User: What is the target, and where does the binder sit?

Reply: It is a GntR C-terminal domain-containing protein from Curtobacterium. The site spans helices and loops, mixing hydrophobic patches with acidic side chains. All structures and binding changes here are computed predictions, not experimental observations.

User: These are the starting sequences.

Target: MTSTFDRVRDELGSAIVTGVLPTWHRDSIDGFVVRTGASRSIVREAVRVLVGCGLLSARRRTGLLVHPPGAWDVTDPLVLGWQLAGPDRDRVLSELRAVRRAVEPAAAAAAAETVSTGRVLRPRAPGPLADLVTPDPLVELLASATIMSEWTDADDAATFLLADLQLHRSLLTLSGNAFFIRLGRVTARALDERASIRPDLHDVGLHVRLAHAVADGDAAVAAATMTEIIDRTDVVQPPVA

Binder: MSEEEKEKKHEKTKERMKEFLVERYSKYVPGLEEILENMVKLDFKDFMKPYIRLYGGLMVIEEEAEQ

Here is the predicted structure of the unmutated complex.
Amino acid sequence: MTSTFDRVRDELGSAIVTGVLPTWHRDSIDGFVVRTGASRSIVREAVRVLVGCGLLSARRRTGLLVHPPGAWDVTDPLVLGWQLAGPDRDRVLSELRAVRRAVEPAAAAAAAETVSTGRVLRPRAPGPLADLVTPDPLVELLASATIMSEWTDADDAATFLLADLQLHRSLLTLSGNAFFIRLGRVTARALDERASIRPDLHDVGLHVRLAHAVADGDAAVAAATMTEIIDRTDVVQPPVA
Amino acid sequence: MSEEEKEKKHEKTKERMKEFLVERYSKYVPGLEEILENMVKLDFKDFMKPYIRLYGGLMVIEEEAEQ
């Protein structure tokens, strides 16, 4: 169940992002109480979130002021979610793909370089059960690719999607670059929006090749393979046969 | 596909994924089936991350045992 706070925050945020509350619209806490039907305390807390996202300013004497898109924190998951739910969805997805294209091949190369320099070490612990509970992004990368290759004929595209999301998360972690990791969380939303897209064997093969290139420390192959994966990404799945 | 049909499909997939690991790796890890029986109780989106971690660990255990 969505909390009243979540409903109010999303109602106001969506209204700003879609232009229902237009740029430079002036309002007040009391005005938003009327609009949302929620308590002043809930509205004030929602407004604090919207101010933090750059959607509003709150001034004691002038009240609430809606800001133009240039002020919005478009990397915030809330702002991204409101944009993707509205009329700008296709534009935002295209912009996310462009970020992926610029960043993720470099992240793949950096991940491979991390492996080749030996900085990514498996934790050493007594007994075989230690391996089951200890995070290892290289091992998780390889397991994700293995799952993608083993479940290619499953009817459930969600298996491929979730393994793909984990593969990209593990790769970004291996890159060792906090900016790539942060940007990867933003761009992962593009993958989630493709939940119904059915993989083909060539795409699976590319993901397996990527994981192995990283594990082999081959930065050039890792980058080229990631580029090909991104370049094959479509916005619309073909009709189901 | 309805949400009910998606959920039924996800339950079948989790069961198949459990059976696969149990068949291949139970000889290396006593109690593996019980671990996976609890894991399949998770919703599919929450199941995949621990499953991937477990699978990776099992692959490592198998590789070390065969060296």
């Amino acid at each position: 169940m969505t909390s009243t706070f979540d409903r109010v925050r999303d109602e106001l945020g969506s209204a700003i992002v879609t232009g229902v509350l237009p740029t430079w619209h002036r309002d007040s806490i009391d005005g938003f109480v009327v609009r949302t039907g929620a308590s002043r305390s809930i509205v004030r807390e929602a407004v604090r979130v919207l101010v933090g996202c750059g959607l509003l300013s709150a001034r004691r004497r002038t009240g609430l002021l809606v800001h133009p898109p240039g002020a919005w924190d478009v990397t915030d998951p809330l702002v991204l979610g409101w944009q993707l739910a509205g009329p700008d969805r296709d534009r935002v997805l295209s912009e996310l793909r462009a970020v992926r294209r610029a960043v993720e091949p470099a992240a793949a190369a950096a991940a491979a370089e991390t492996v080749s320099t030996g900085r990514v070490l498996r934790p050493r612990a007594p007994g075989p059960l230690a391996d089951l509970v200890t995070p290892d992004p290289l091992v998780e990368l390889l397991a994700s690719a293995t799952i993608m290759s083993e479940w290619t004929d499953a009817d459930d595209a969600a298996t491929f999607l979730l393994a793909d999301l984990q593969l990209h998360r593990s790769l970004l972690t291996l890159s060792g670059n906090a900016f790539f990791i942060r940007l990867g969380r933003v761009t992962a939303r593009a993958l989630d929006e493709r939940a119904s897209i059915r993989p083909d064997l060539h795409d699976v093969g590319l993901h397996v090749r990527l994981a192995h290139a990283v594990a082999d420390g081959d930065a050039a192959v890792a980058a080229a393979t990631m580029t090909e994966i991104i370049d094959r990404t479509d916005v619309v799945q073909p009709p189901v046969a | 596909m309805s949400e009910e049909e998606k959920e039924k499909k996800h339950e079948k997939t989790k069961e198949r994924m459990k059976e696969f690991l149990v068949e291949r790796y139970s000889k290396y890890v006593p109690g593996l089936e019980e671990i996976l029986e609890n894991m399949v109780k998770l919703d599919f989106k929450d199941f995949m991350k621990p499953y991937i971690r477990l699978y990776g660990g099992l692959m490592v255990i198998e590789e070390e045992a065969e060296q």

The binder has 67 residues, so higher numbers belong to the target. With this design as the baseline, is Arg16Phe affinity-enhancing, affinity-reducing or neutral?

Reply: Strongly affinity-reducing, by prediction. Arg16, in the binder's first helix, rests against Trp151, and the mutant has no reliable pose. A long, charged side chain may suit these acidic surroundings better than a rigid ring.

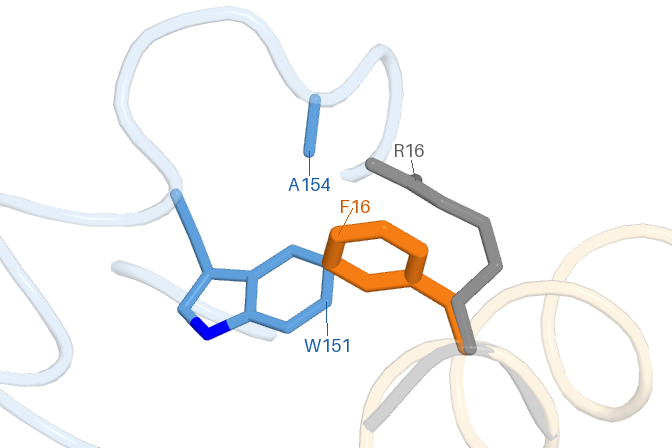
Arg16Phe overlaid on the baseline pose near Trp151 and Ala154, with the old side chain gray, the new orange and target residues blue. Each close-up shows one of several predicted models, with close polar atoms joined by dashes; the description keeps to bonds found in a majority of the models.

User: What is the net effect of Leu58Glu?

Reply: A large predicted loss in binding. Leu58, in the third helix, only grazes Leu132, so that contact explains little. The mutant cannot be placed confidently, perhaps because a charge disturbs the binder's own packing.

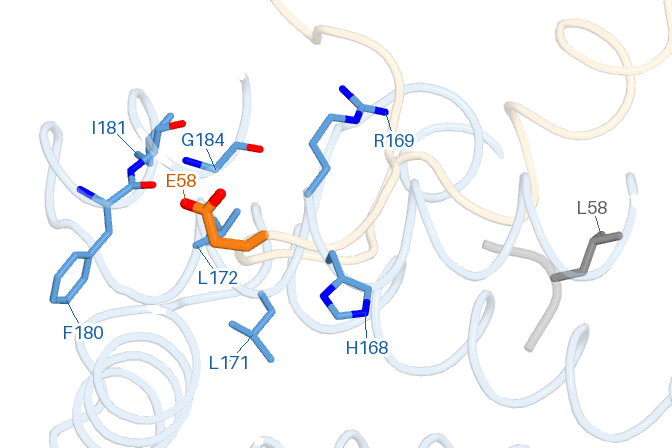
Leu58Glu overlaid on the baseline pose, with His168, Arg169 and Phe180.

User: Does Met48Tyr weaken or strengthen binding?

Reply: It is predicted to weaken it. Met48, in the third helix, lies against Leu162. The mutant's pose is uncertain, but flexible methionine plausibly fits where a bulky ring does not.

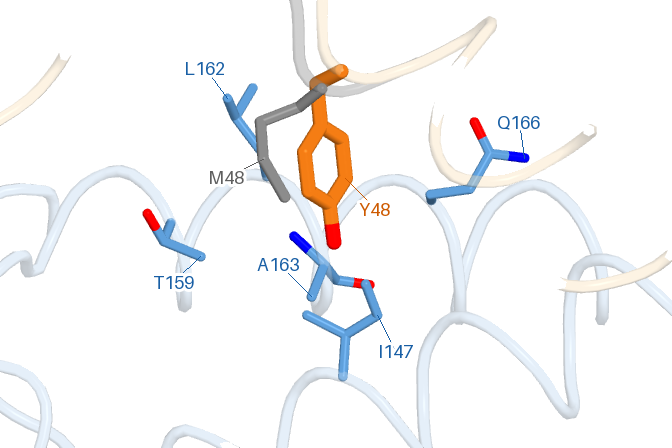
Met48Tyr with Thr159, Leu162 and Gln166.

User: How would you classify Met17Lys/Tyr55Arg?

Reply: As strongly affinity-reducing in the model. Met17, in the first helix, touches Trp151. Tyr55, in the third, covers Thr146 and Ile147 and hydrogen-bonds to Glu150. No dependable pose emerges. Both substitutions put charge on hydrophobic contacts, and either could be responsible.

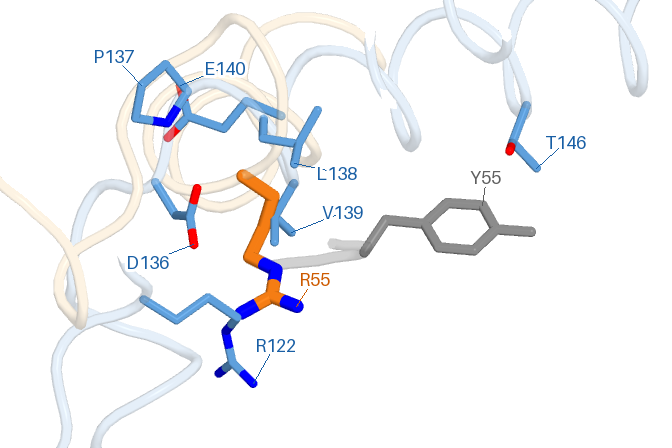
Tyr55Arg overlaid on the baseline pose, with Val139, Glu140 and Thr146.

User: What does Ile52Ala/Glu64Asp do overall?

Reply: It gives a predicted net loss. On the third helix, Ile52 nestles against Glu140, Ile147 and Gln166, while Glu64 forms a salt bridge with Arg122. The mutant's placement is unclear; shorter side chains could cost packing, reach or both.

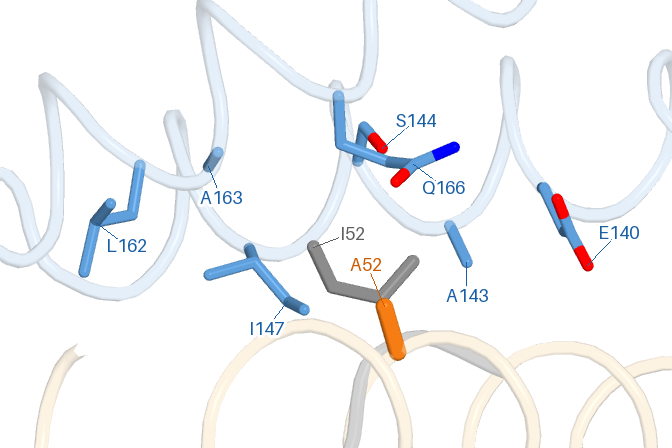
Ile52Ala overlaid on the baseline pose, with Glu140, Ile147 and Gln166.

User: Is binding weaker or stronger with Arg16Leu/Phe20Ser?

Reply: Much weaker, the model predicts, with no trustworthy pose. These first-helix residues originally meet Trp151 and Glu150, respectively. Losing arginine again may matter, but so may trading Phe20's broad ring for a small hydroxyl.

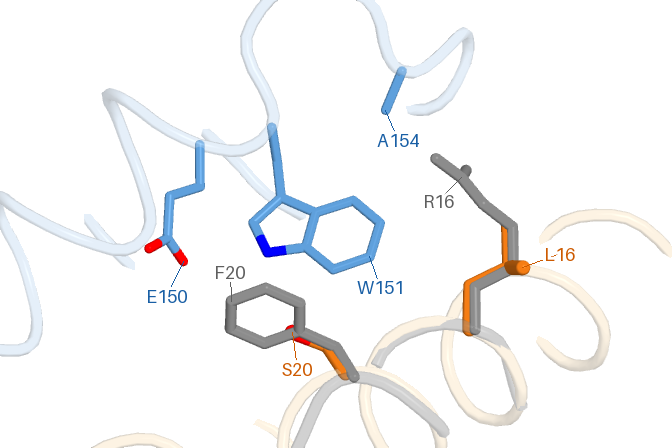
Arg16Leu/Phe20Ser overlaid on the baseline pose, with Glu150, Trp151 and Ala154.

User: Which class does Lys9Tyr/Met59Asp fall into?

Reply: Its predicted class is strongly affinity-reducing. Lys9, in the first helix, hydrogen-bonds to the Asp155 backbone, and Met59, in the third, sits on Ala143. The mutant has no settled pose. Removing a positive charge and adding a negative one could each be costly at an acidic site.

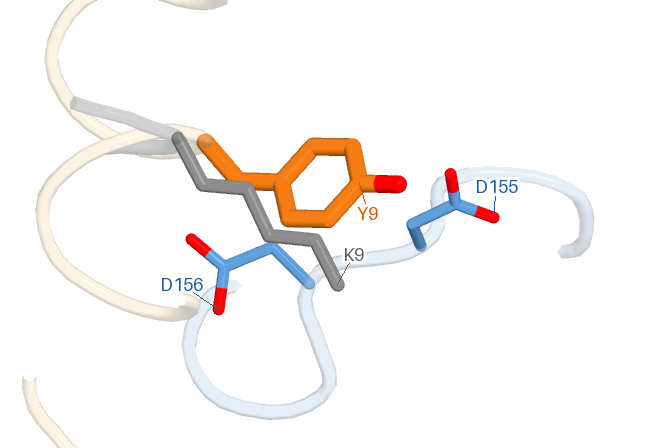
Lys9Tyr overlaid on the baseline pose, with Asp155 and Asp156.

User: What is the net result of Gly56Leu?

Reply: A large computed loss in binding. Gly56 brushes Val139 and Ala143 from the third helix. No reliable pose remains, suggesting that the helix lies too close here to admit leucine.

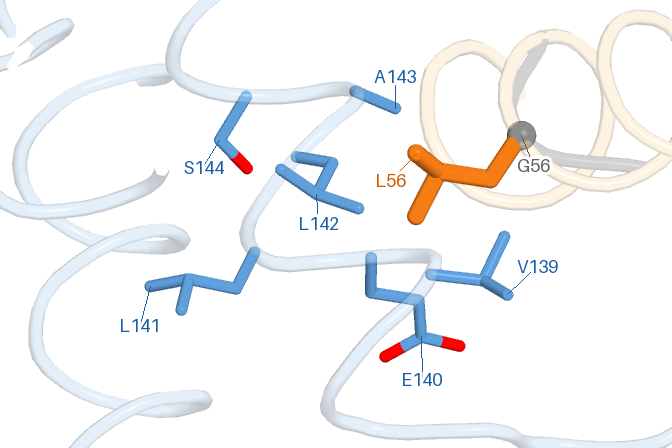
Gly56Leu overlaid on the baseline pose, with Val139, Glu140 and Ala143.

User: Does Arg53Tyr weaken or strengthen binding?

Reply: Neither; predicted binding is about steady, and the baseline stays. Arg53, in the third helix, touches Pro135 and forms a salt bridge with Glu140. Tyrosine simply leans on Glu140, so packing may compensate for the lost ion pair.

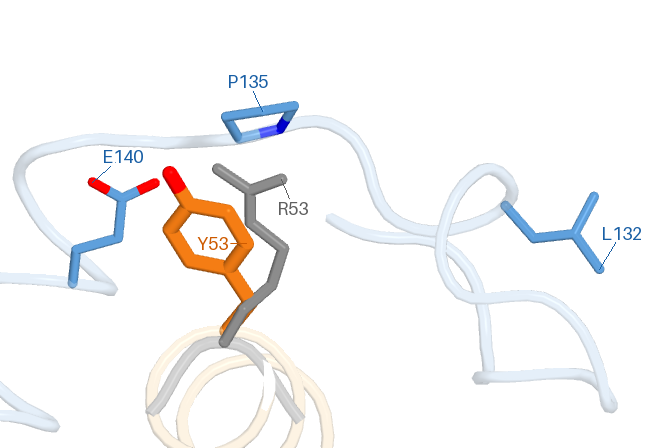
Arg53Tyr with Leu132, Pro135 and Glu140.

User: How does Thr13Tyr/Ile52Thr classify?

Reply: As strongly affinity-reducing, by prediction. Thr13, in the first helix, skims Asp156 and Thr159, while Ile52 contacts Glu140, Ile147 and Gln166. The mutant's pose is unresolved. Tyrosine may crowd the interface or threonine underfill it; neither substitution is tested alone.

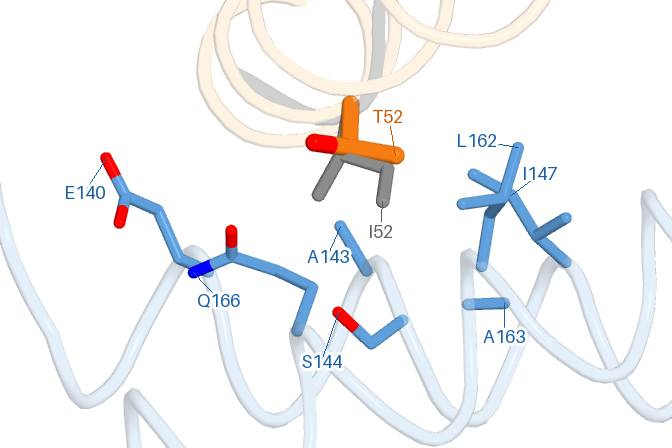
Ile52Thr overlaid on the baseline pose, with Glu140, Ile147 and Gln166.

User: What is the net effect of Tyr55Ile?

Reply: A predicted loss in binding, with an uncertain pose. Isoleucine is hydrophobic but cannot hydrogen-bond to Glu150, and probably covers Thr146 and Ile147 less well than the ring.

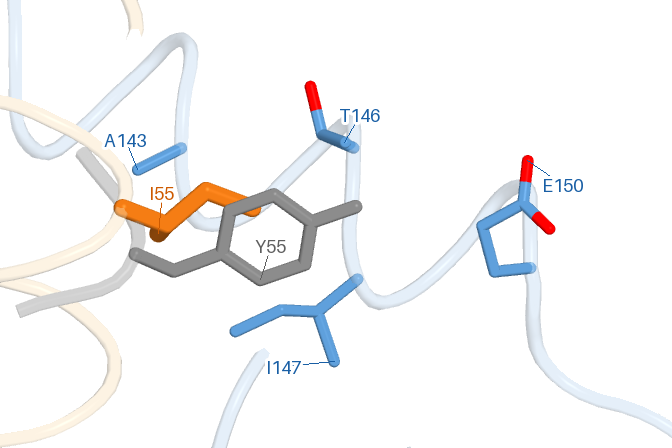
Tyr55Ile with Thr146, Ile147 and Glu150.

User: Does Ile35Phe make binding weaker or stronger?

Reply: Stronger, in the prediction, and this mutant becomes the baseline. Ile35, in the second helix, has no lasting target contact, whereas phenylalanine reaches Leu129, Ala130 and Val133. Covering that hydrophobic patch likely explains the gain. Elsewhere, Arg16 pairs with Asp156, Met17 meets Thr159 and Arg53 meets Val133, while Val60 leaves Val139.

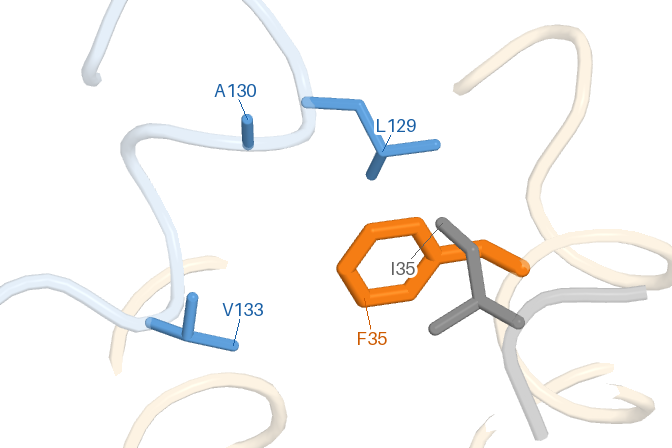
Ile35Phe with Leu129, Ala130 and Val133.

User: How would you classify Glu63Arg?

Reply: As affinity-enhancing in the model, so it joins Phe35 in the baseline. Glu63, late in the third helix, makes no consistent target contact. Arginine only grazes Pro123, and Leu58 loses touch with Leu132, so contacts do not explain the gain. Positive charge may suit the acidic target.

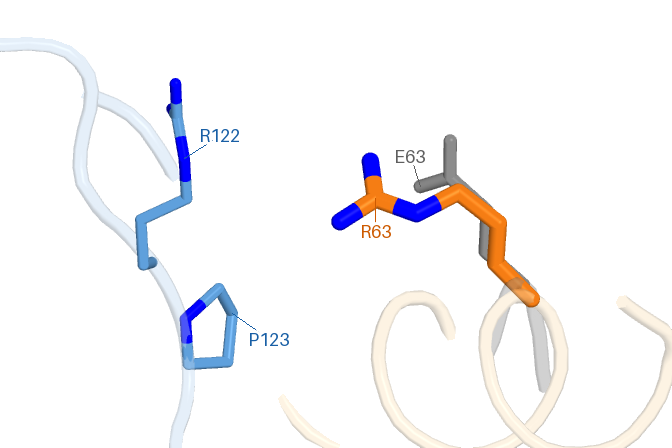
Glu63Arg with Arg122 and Pro123.

User: What does Arg53Gln/Ile61Ser do overall?

Reply: It gives a computed net loss. Glutamine keeps contact with Val133 and Glu140, but leaves Pro135 and replaces the salt bridge with a hydrogen bond. Ile61, further along the helix, rests on Pro126, whereas serine merely brushes Ala125 and Leu132. Tyr55, Leu58 and Val60 gain contacts, apparently too little to compensate. The earlier tolerance of tyrosine at 53 hints that serine is the costlier substitution, without establishing it.

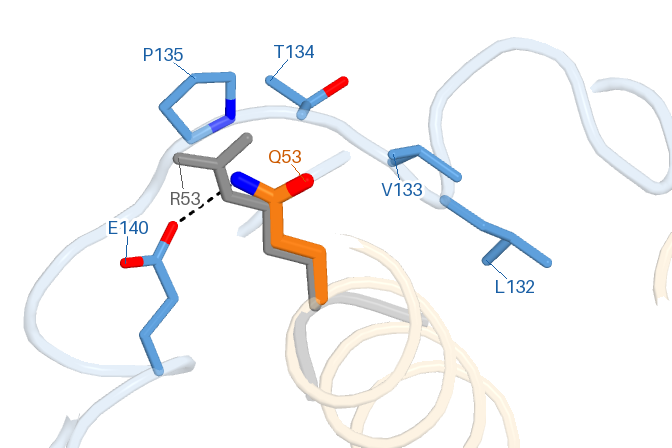
Arg53Gln with Val133, Pro135 and Glu140.

User: Does Arg63Tyr weaken or strengthen binding?

Reply: It is predicted to weaken it greatly, leaving no dependable pose. Arginine's light touch on Pro123 cannot account for that. With arginine ahead of both glutamate and tyrosine, positive charge may matter more than simply removing the acid.

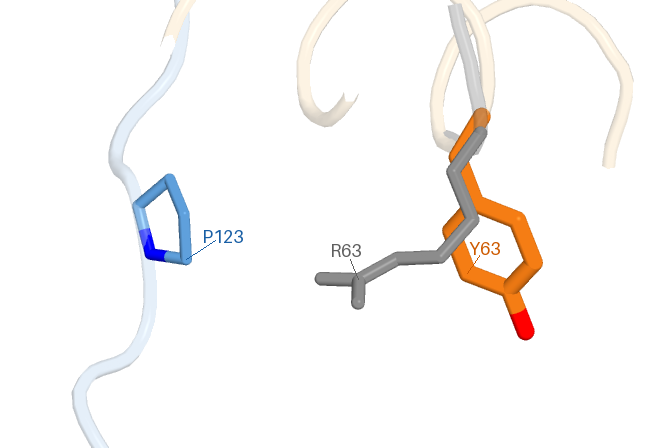
Arg63Tyr overlaid on the baseline pose, with Pro123.

User: Which class does Lys49Leu/Gly57Arg fall into?

Reply: Its predicted class is affinity-enhancing, and both third-helix substitutions enter the baseline. Lys49 sits near the like-charged Arg169; leucine removes that likely repulsion and lies against Glu140 and Gln166. Gly57 scarcely meets Leu132 and Val139. Arginine there rests on Pro126 and Leu132, hydrogen-bonds to the Leu132 backbone and to Thr134's backbone and side chain, and forms a salt bridge with Asp136.

The first helix also adjusts. Lys9 moves from Asp155 to Asp156, which Thr13 now packs against, and Arg16 trades Trp151 and Asp156 for the Ala154 backbone. Either substitution could drive the gain.

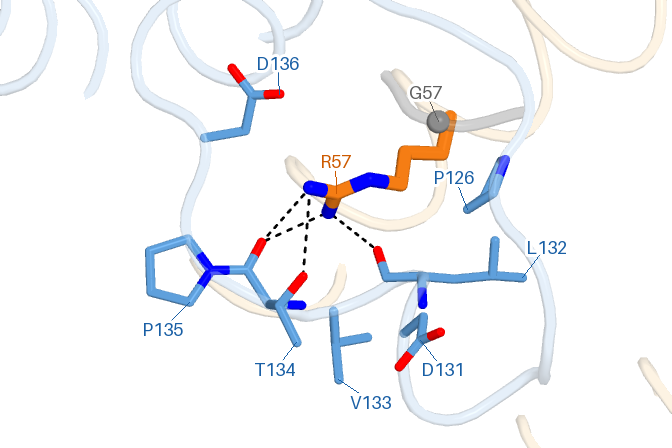
Gly57Arg with Pro126, Leu132, Thr134 and Asp136.

User: Which design is best overall?

Reply: The Ile35Phe/Lys49Leu/Gly57Arg/Glu63Arg mutant, which has a confidently modelled interface and far better predicted binding than the start.

Final sequence: MSEEEKEKKHEKTKERMKEFLVERYSKYVPGLEEFLENMVKLDFKDFMLPYIRLYGRLMVIEREAEQ

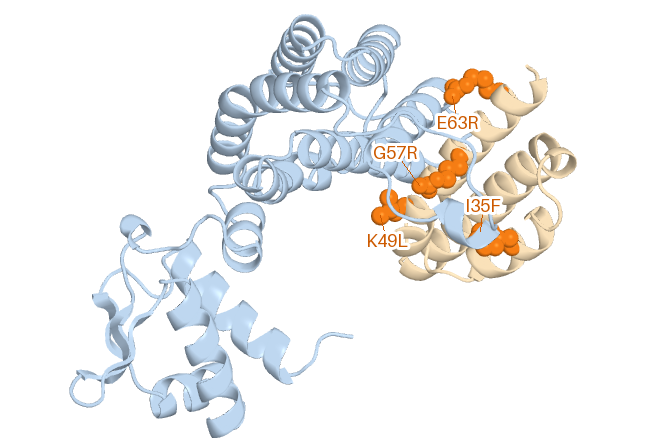
The final complex, with the target pale blue, the binder pale orange and substituted side chains as orange spheres.

User: What does this target want from a binder?

Reply: The predictions favor a closely fitted third helix, with flexible Met48 on Leu162 and Tyr55 providing a ring for Ile147 and a hydroxyl for Glu150. Hydrophobic side chains at 52, 59 and 61 also carry the interface, though they are tested only in paired substitutions. From the second helix, an aromatic residue at 35 covers the patch around Leu129 and Val133.

Around this packing, the model favors arginine at 16, near the acidic Asp155 loop, and at 63, for less clear reasons. Leucine at 49 and arginine at 57 are favored together, the latter reaching Asp136 and the nearby backbone. Position 53 accepts arginine or tyrosine.

The predictions argue against bulk at 56, an acid at 58, isoleucine at 55, and the aromatic replacements tried at 16, 48 and 63.